A tyrosine in a loop of the target, a bacterial PilT domain protein, marks this site. It sits between an acidic helix and a second, equally acidic loop, facing an antibody Fv.

Target sequence: MKYLVDTHILLWSFIEPEQLSKNVKIILLDENNDIYYSPINLWEISIKYSLKKLDLKGLKPEEFFEELDNSYYLCKEINNPDIITNYHLPLHHKDPFDRFLVWEAIRNDFVLITVDGSINEYKNDGLRTVN

Starting Fv: VH: EVQLVESGGGLVQPDGSLRLSCAVSGYSSIREFNLNWIRQAPGKGLEWVASVGRSGSARYNPSVKGRITISRDDSKNTFYLQMNSLRAEDTAVYYCARQGKLLPFQFFEVWGQGTLVTVSS VL: DIQLTQSPSSLSASVGDRVTITCRASQSLNKIYERSFNWYQQKPGKAPKLLIYAVSTLQSGVPSRFSGSGSGTDFTLTISSLQPEDFATYYCQQKNLGHWTFGQGTKVEIK

Predicted complex (target, then binder):
């Protein structure tokens, strides 16, 4: 099964795994699952770090990325269609990072791992989620 | 069952070169795994030598940096340790190890049985 | 680089004894790297075997008499009731900034 993580799930898996639900922990620990992150996650991390809204526990974003690169997360490549077709996604949600992840998940047949209930409206547009 | 088998060890003179190989057998592909070399000098403890990630990014113990290169060939299901300018202190059993695929944890899950490298004058 | 110092370097114990091995890091481990703090068992002439990962999680097939704990600079491996097959050398391991380090090892011998 192919999963895409939102930025909270990605960060919690490294920093605060106690915040992950039992179901999400089972998904991450199953070797048969393909768990993806998006470059959009990295951009969100970098922006929040520069705004001092994110504590990486003494690591710089580049050092966190080294840990991510040495992990078993897969990087979902962003193609131009992933970007330019986002306008098809209804405007239920305003966070551009979440909107991009939602559209990537719909367009590329991922299950989005997220705790954000505000995106449930996108289930009518083909979004699948777990928490 | 997954097995890692080291080869290429042997006797080599100081300042010589040697290439170690680690072949993976069974149904497992190395393409999805981070791979490591660890060494153990006779009567001594374990020492990490080098890692190569799935992306090809390599990391080295400072004690060997500049003399040792780790690489992988996913098409051959094999990874390598190229060792140059060998010294007496490089005498050790060299183990290859596959890193476990449990997010986010990192540990050496499967080990080979080792290949002996002896550097003698 | 972070160094790991194990105590004791060797010990003699009898079957049934409680054994405690400590591993001290030269600096406090970042919370991210504690997830990659591990213990290995090695018997003579054999490759090391993973025993505990992420400080306290037992690898599959490892008996419940083994336990791990710790944080920051101080980590402990405990064997609650030593068995004949537990006579081996034990290594702690940590990761920091892409580099792996092992402790020097603790040899557990039969008394």

All structures and binding changes here are computed, with nothing measured in the lab. Numbering is sequential along each chain. Binder residues carry VH or VL, and the rest belong to the target. Each variant is built on and compared with the incumbent, the best design so far.

## VH Leu103His and VL Leu97Thr

VH Leu103, in CDR-H3, rests against Ile35, Ser71, Tyr72 and Tyr73, while VL Leu97, in CDR-L3, touches Glu63. With both replacements, the binder is expected to bind about as tightly, so the incumbent stays. The histidine keeps most of the packing and hydrogen bonds to both tyrosines' backbones, while the threonine's backbone bonds to Glu67. Polar gains may offset lost packing.

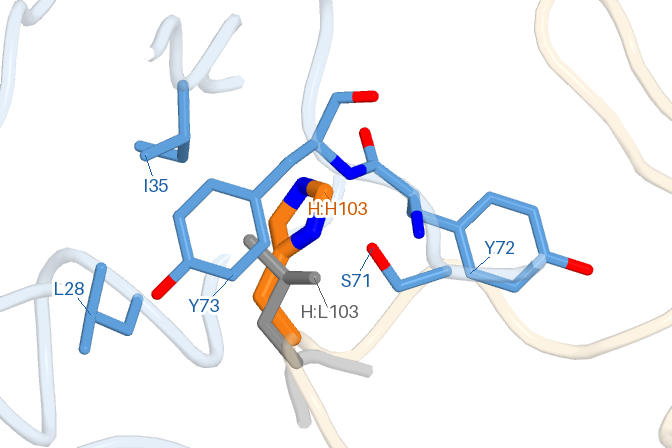
VH Leu103His near Ile35, Tyr72 and Tyr73, with the old side chain gray, the new one orange and target residues blue. The close-ups each come from a single predicted structure, whose polar contacts are dashed; some don't hold up in repeat predictions, and the text doesn't count them.

## VH Arg54Gln, VH Gly100Lys and VL Ile32Leu

VH Arg54, in CDR-H2, bonds to the Tyr73 backbone and leans on Leu74. VH Gly100 grazes Tyr72, and VL Ile32 contacts Ile15 and Leu59. This variant is predicted to hold the target far less firmly and is dropped. No reliable bound arrangement emerges, so contacts cannot identify the cause.

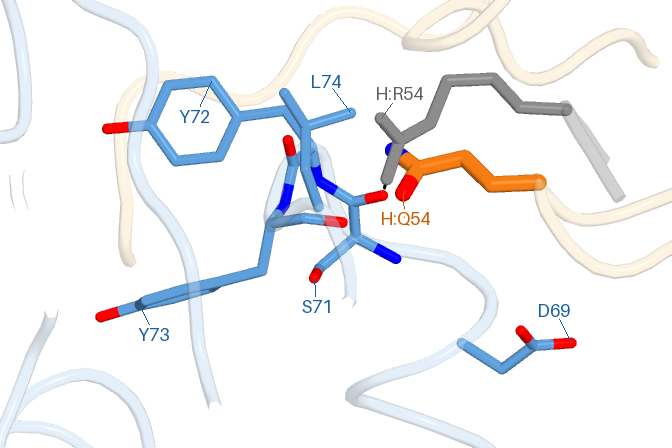
VH Arg54Gln beside Tyr73 and Leu74.

## VL Leu97Gly

This removes the side chain touching Glu63. Neither variant nor incumbent is the better predicted binder, so leucine stays. Glycine only brushes Glu66 and Glu67, suggesting that the leucine contributes little.

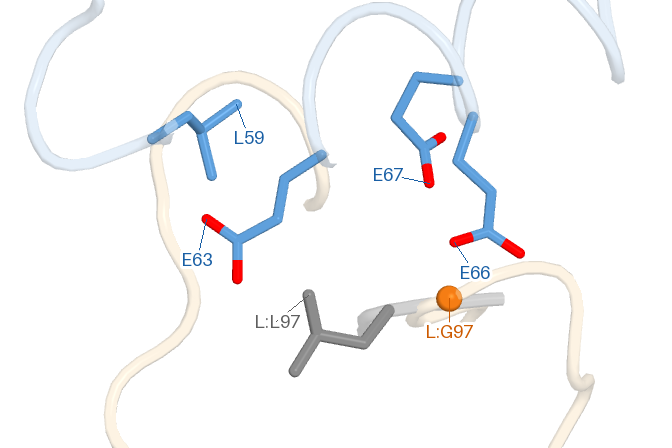
VL Leu97Gly near Glu63, Glu66 and Glu67.

## VH Asn34Thr and VL Leu97Ile

VH Asn34, in CDR-H1, bonds to the Asn70 backbone, and VL Leu97 lies against Glu63. The pair brings a gain in predicted affinity and becomes the incumbent. Threonine keeps the bond and adds packing on Asn70, while isoleucine reaches both Glu63 and Glu66. CDR-H1 also picks up contacts with Glu31 and Asp34. Beta-branched side chains may fit more snugly, though neither replacement can claim the credit alone.

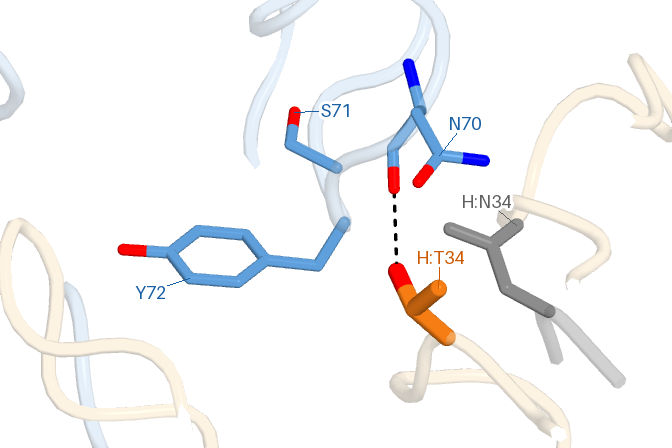
VH Asn34Thr beside Asn70, Ser71 and Tyr72.

## VH Arg54Lys

VH Arg54 now makes a salt bridge with Asp34, a backbone bond with Ser71 and packing contacts with Tyr72 and Leu74. With lysine, the binder is expected to bind less tightly, so arginine stays. Lysine bonds to the backbones of Asp69, Ser71 and Tyr73 but misses the salt bridge. Charge alone seems insufficient without arginine's longer reach and broad guanidinium group.

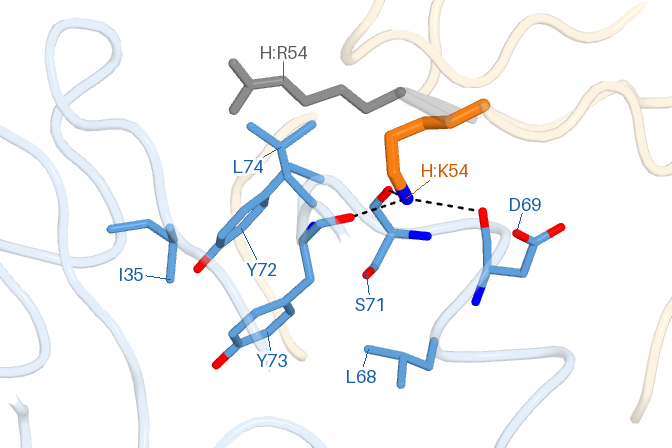
VH Arg54Lys among Asp69, Ser71, Tyr72, Tyr73 and Leu74.

## VH Glu32His, VH Lys101Arg and VL Tyr33Phe

VH Glu32 touches Glu31 and sits near the like-charged Asp34. VH Lys101 bonds to the Leu28 and Asp30 backbones and lies on Tyr72, while VL Tyr33 bonds to Glu67. The modelled variant holds the target more firmly and takes over as incumbent.

Histidine packs along Glu31 to Asp34, bonding to the backbone there. Arginine adds a backbone bond to Leu29 and packing on Leu29 and Glu31. Phenylalanine gives up the hydrogen bond but contacts Leu59 and Glu67. Less repulsion and more donors plausibly suit the acidic loop, but the contributions cannot be separated.

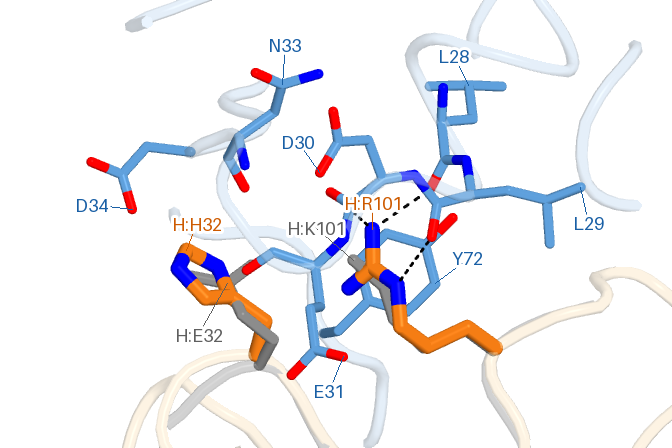
VH Lys101Arg and VH Glu32His along Leu28, Leu29, Asp30, Glu31, Asn33 and Asp34.

## VL Lys31Glu

VL Lys31, in CDR-L1, has no lasting contact with the target. Variant and incumbent come out about level in predicted binding, so lysine stays. Glutamate merely skims Lys57, probably too loosely for the reversed charge to matter.

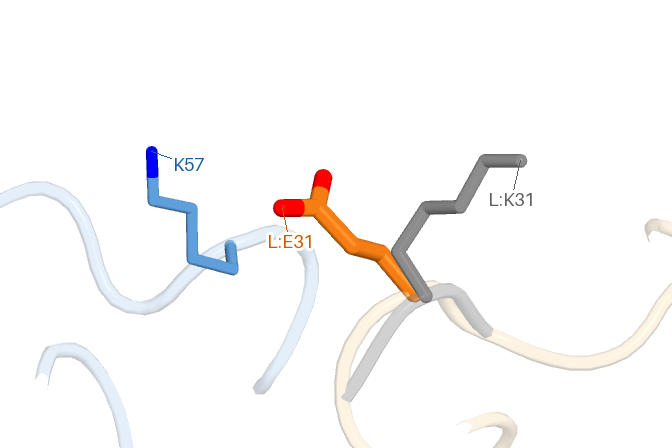
VL Lys31Glu near Lys57.

## VH Phe33Leu, VH Ser57Thr and VH Leu103Tyr

VH Phe33 rests on Glu31, VH Ser57 bonds to Asp69, and VH Leu103 nestles against Phe14, Tyr72 and Tyr73. Predicted affinity falls, and the variant is discarded. The new leucine loses Glu31, while threonine keeps the Asp69 bond. Tyrosine retains Phe14 but trades both target tyrosines for Glu67 and Ser71. Lost packing at VH 33 or VH 103 could be responsible.

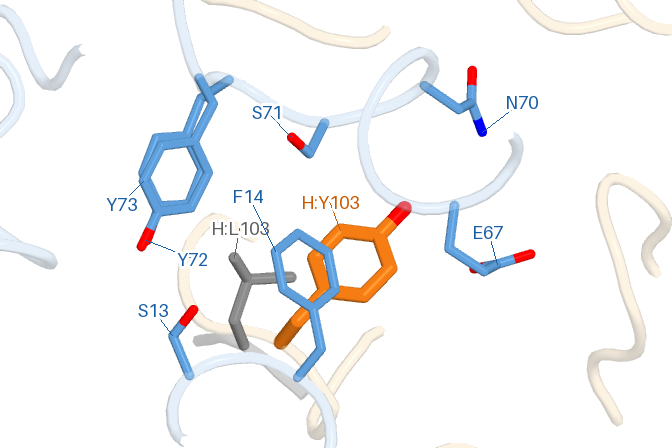
VH Leu103Tyr among Phe14, Glu67, Ser71, Tyr72 and Tyr73.

## VH Ser51Leu

VH Ser51, in CDR-H2, hydrogen bonds to Asn70. With leucine, the binder is expected to bind about as tightly, and the incumbent stands. Leucine packs against Asn70 and VH Ser57 gains a bond to it, perhaps compensating for the lost hydroxyl.

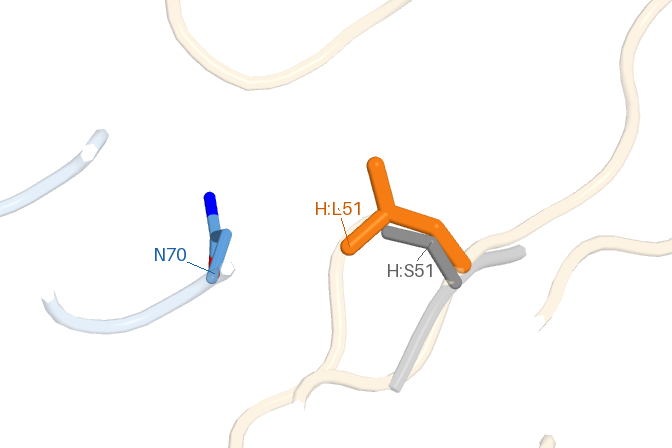
VH Ser51Leu beside Asn70.

## VH Pro104Ser

VH Pro104, in CDR-H3, sits against Phe14 and Pro17. The serine variant is predicted to grip the target more firmly and becomes the incumbent. Serine preserves both contacts and adds a backbone-to-backbone bond with Ser13. Proline lacks an amide hydrogen, so freeing that donor is a likely explanation. Nearby, VH Phe105 gains packing on Pro17, and VL Arg35 forms a salt bridge with Glu18.

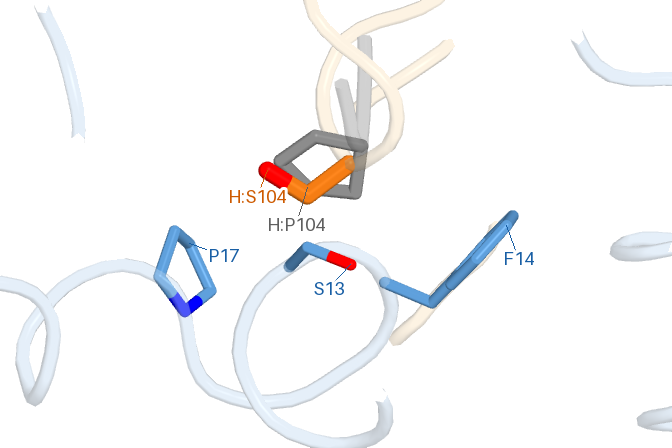
VH Pro104Ser beside Ser13, Phe14 and Pro17.

## VH Thr34Ile, VH Ala58Thr and VL Lys31Glu

VH Thr34 packs on Asn70 and bonds to its backbone, whereas VH Ala58 and VL Lys31 make no persistent contact. The incumbent is by far the better predicted binder and stays. Isoleucine, unable to hydrogen bond through its side chain, touches Ser71 instead. VH Thr58 stays clear of the target, and VL Glu31 again skims Lys57. Since that glutamate was neutral alone, the lost Asn70 bond is the leading suspect, though VH Ala58Thr is not excluded.

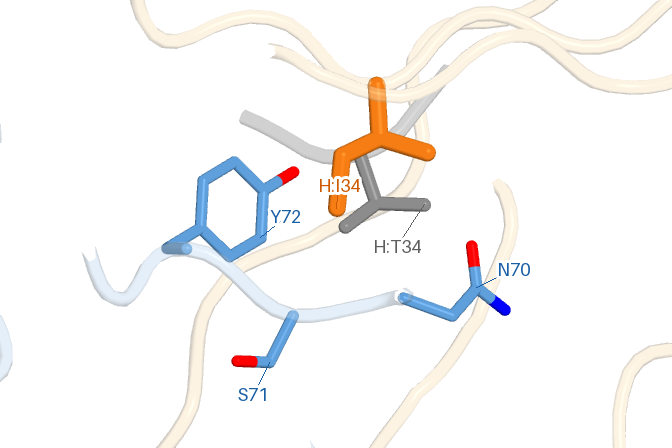
VH Thr34Ile beside Asn70, Ser71 and Tyr72.

## VL Phe33Ile and VL Ile97Asn

VL Phe33 lies on Glu67, and VL Ile97 spans Leu59, Glu63 and Glu66. Predicted affinity drops sharply, so neither replacement is kept. The new isoleucine loses contact, and asparagine hardly reaches the two glutamates. Stripping both packing groups from this helix probably loosens it. Glycine was tolerated at VL 97 earlier, so VL Phe33 may matter more.

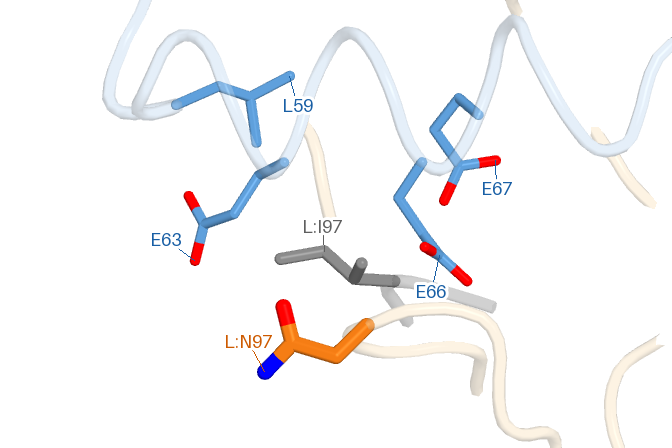
VL Ile97Asn near Leu59, Glu63, Glu66 and Glu67.

## VH Gly53Ser and VH Arg59Leu

In CDR-H2, VH Gly53 lightly touches Asp69, Asn70 and Ser71. VH Arg59 forms salt bridges with Glu66 and Asp69, bonds to the Glu66 backbone and packs on Asn70. With both replacements, the binder is expected to bind far less tightly, and the incumbent remains. Leucine keeps only the Asn70 contact. Serine bonds to the Asp69 backbone and presses on Asn70, but neighbouring VH Arg54 and VH Ser55 each lose a backbone bond. Either crowding or lost charge could explain the result.

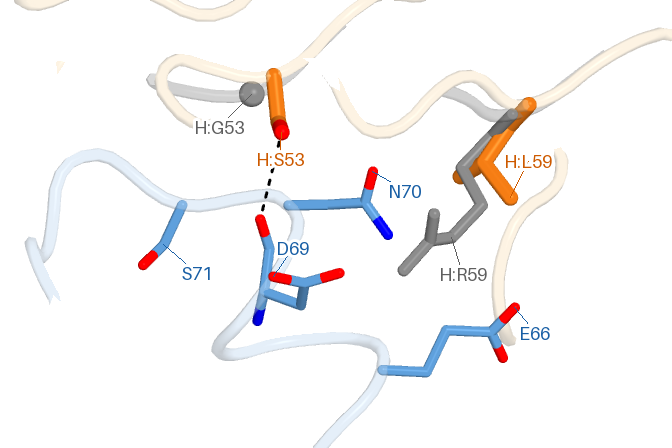
VH Arg59Leu and VH Gly53Ser near Glu66, Asp69, Asn70 and Ser71.

## VH Ser57Gly

VH Ser57 packs against and bonds to Asp69, while its backbone bonds to Asn70. The modelled variant holds the target about as firmly, so serine stays. Glycine keeps only the backbone bond, suggesting that the hydroxyl is dispensable.

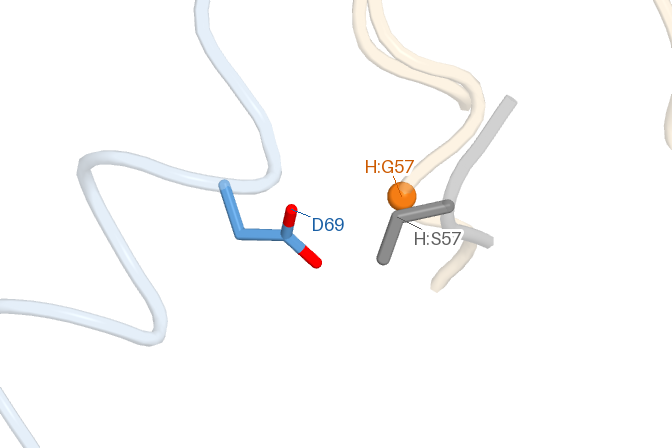
VH Ser57Gly beside Asp69.

## VH Arg59Leu, VL Lys31Glu and VL Phe37Leu

VH Arg59 pairs with Glu66 and Asp69, while neither VL residue has a regular target contact. Neither design is clearly the better predicted binder, so the incumbent stays. VH Leu59 packs on Glu66 and Asn70, VL Glu31 grazes Lys57, and VL Leu37 remains out of contact. The arginine's salt bridges thus look expendable, which points to VH Gly53Ser, alone or in combination, as the earlier problem.

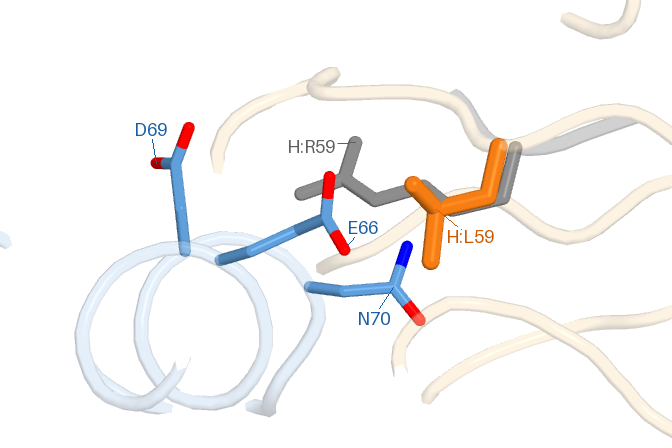
VH Arg59Leu near Glu66, Asp69 and Asn70.

## What this target wants

The best design carries VH Glu32His, Asn34Thr, Lys101Arg and Pro104Ser, plus VL Tyr33Phe and Leu97Ile. It is predicted to bind far better than the start, with a confidently modelled interface.

Final Fv: VH: EVQLVESGGGLVQPDGSLRLSCAVSGYSSIRHFTLNWIRQAPGKGLEWVASVGRSGSARYNPSVKGRITISRDDSKNTFYLQMNSLRAEDTAVYYCARQGRLLSFQFFEVWGQGTLVTVSS VL: DIQLTQSPSSLSASVGDRVTITCRASQSLNKIFERSFNWYQQKPGKAPKLLIYAVSTLQSGVPSRFSGSGSGTDFTLTISSLQPEDFATYYCQQKNIGHWTFGQGTKVEIK

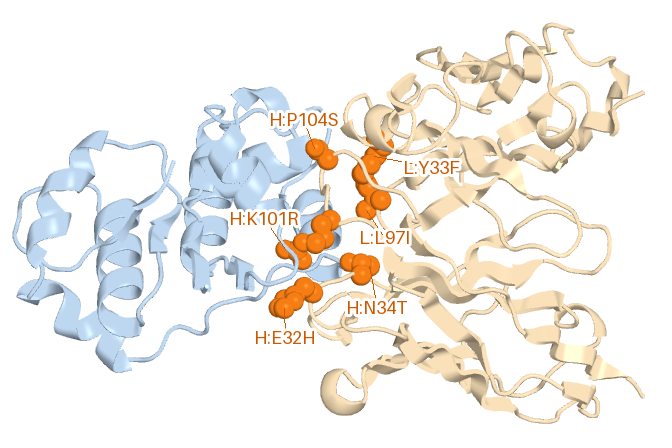
The final complex, with the target pale blue, the binder pale orange and side chains that differ from the start as orange spheres.

The predictions favor a binder that satisfies the target's exposed backbone. The clearest case is serine at VH 104, bonding to Ser13. Threonine at VH 34 suits Asn70, while histidine at VH 32 and arginine at VH 101 suit the stretch from Leu28 to Asp34, although those three arrived alongside other replacements. VH 54 prefers arginine to lysine, apparently to reach Asp34.

For packing, the favored design keeps leucine at VH 103 against Phe14, Tyr72 and Tyr73, with phenylalanine at VL 33 and isoleucine at VL 97 on the acidic helix. VH 51, VH 57, VH 59 and VL 31 appear more forgiving.

The predictions argue against proline at VH 104 and, more tentatively, against an acid at VH 32, a purely hydrophobic side chain at VH 34, added bulk at VH 53, or shedding both VL packing groups at once.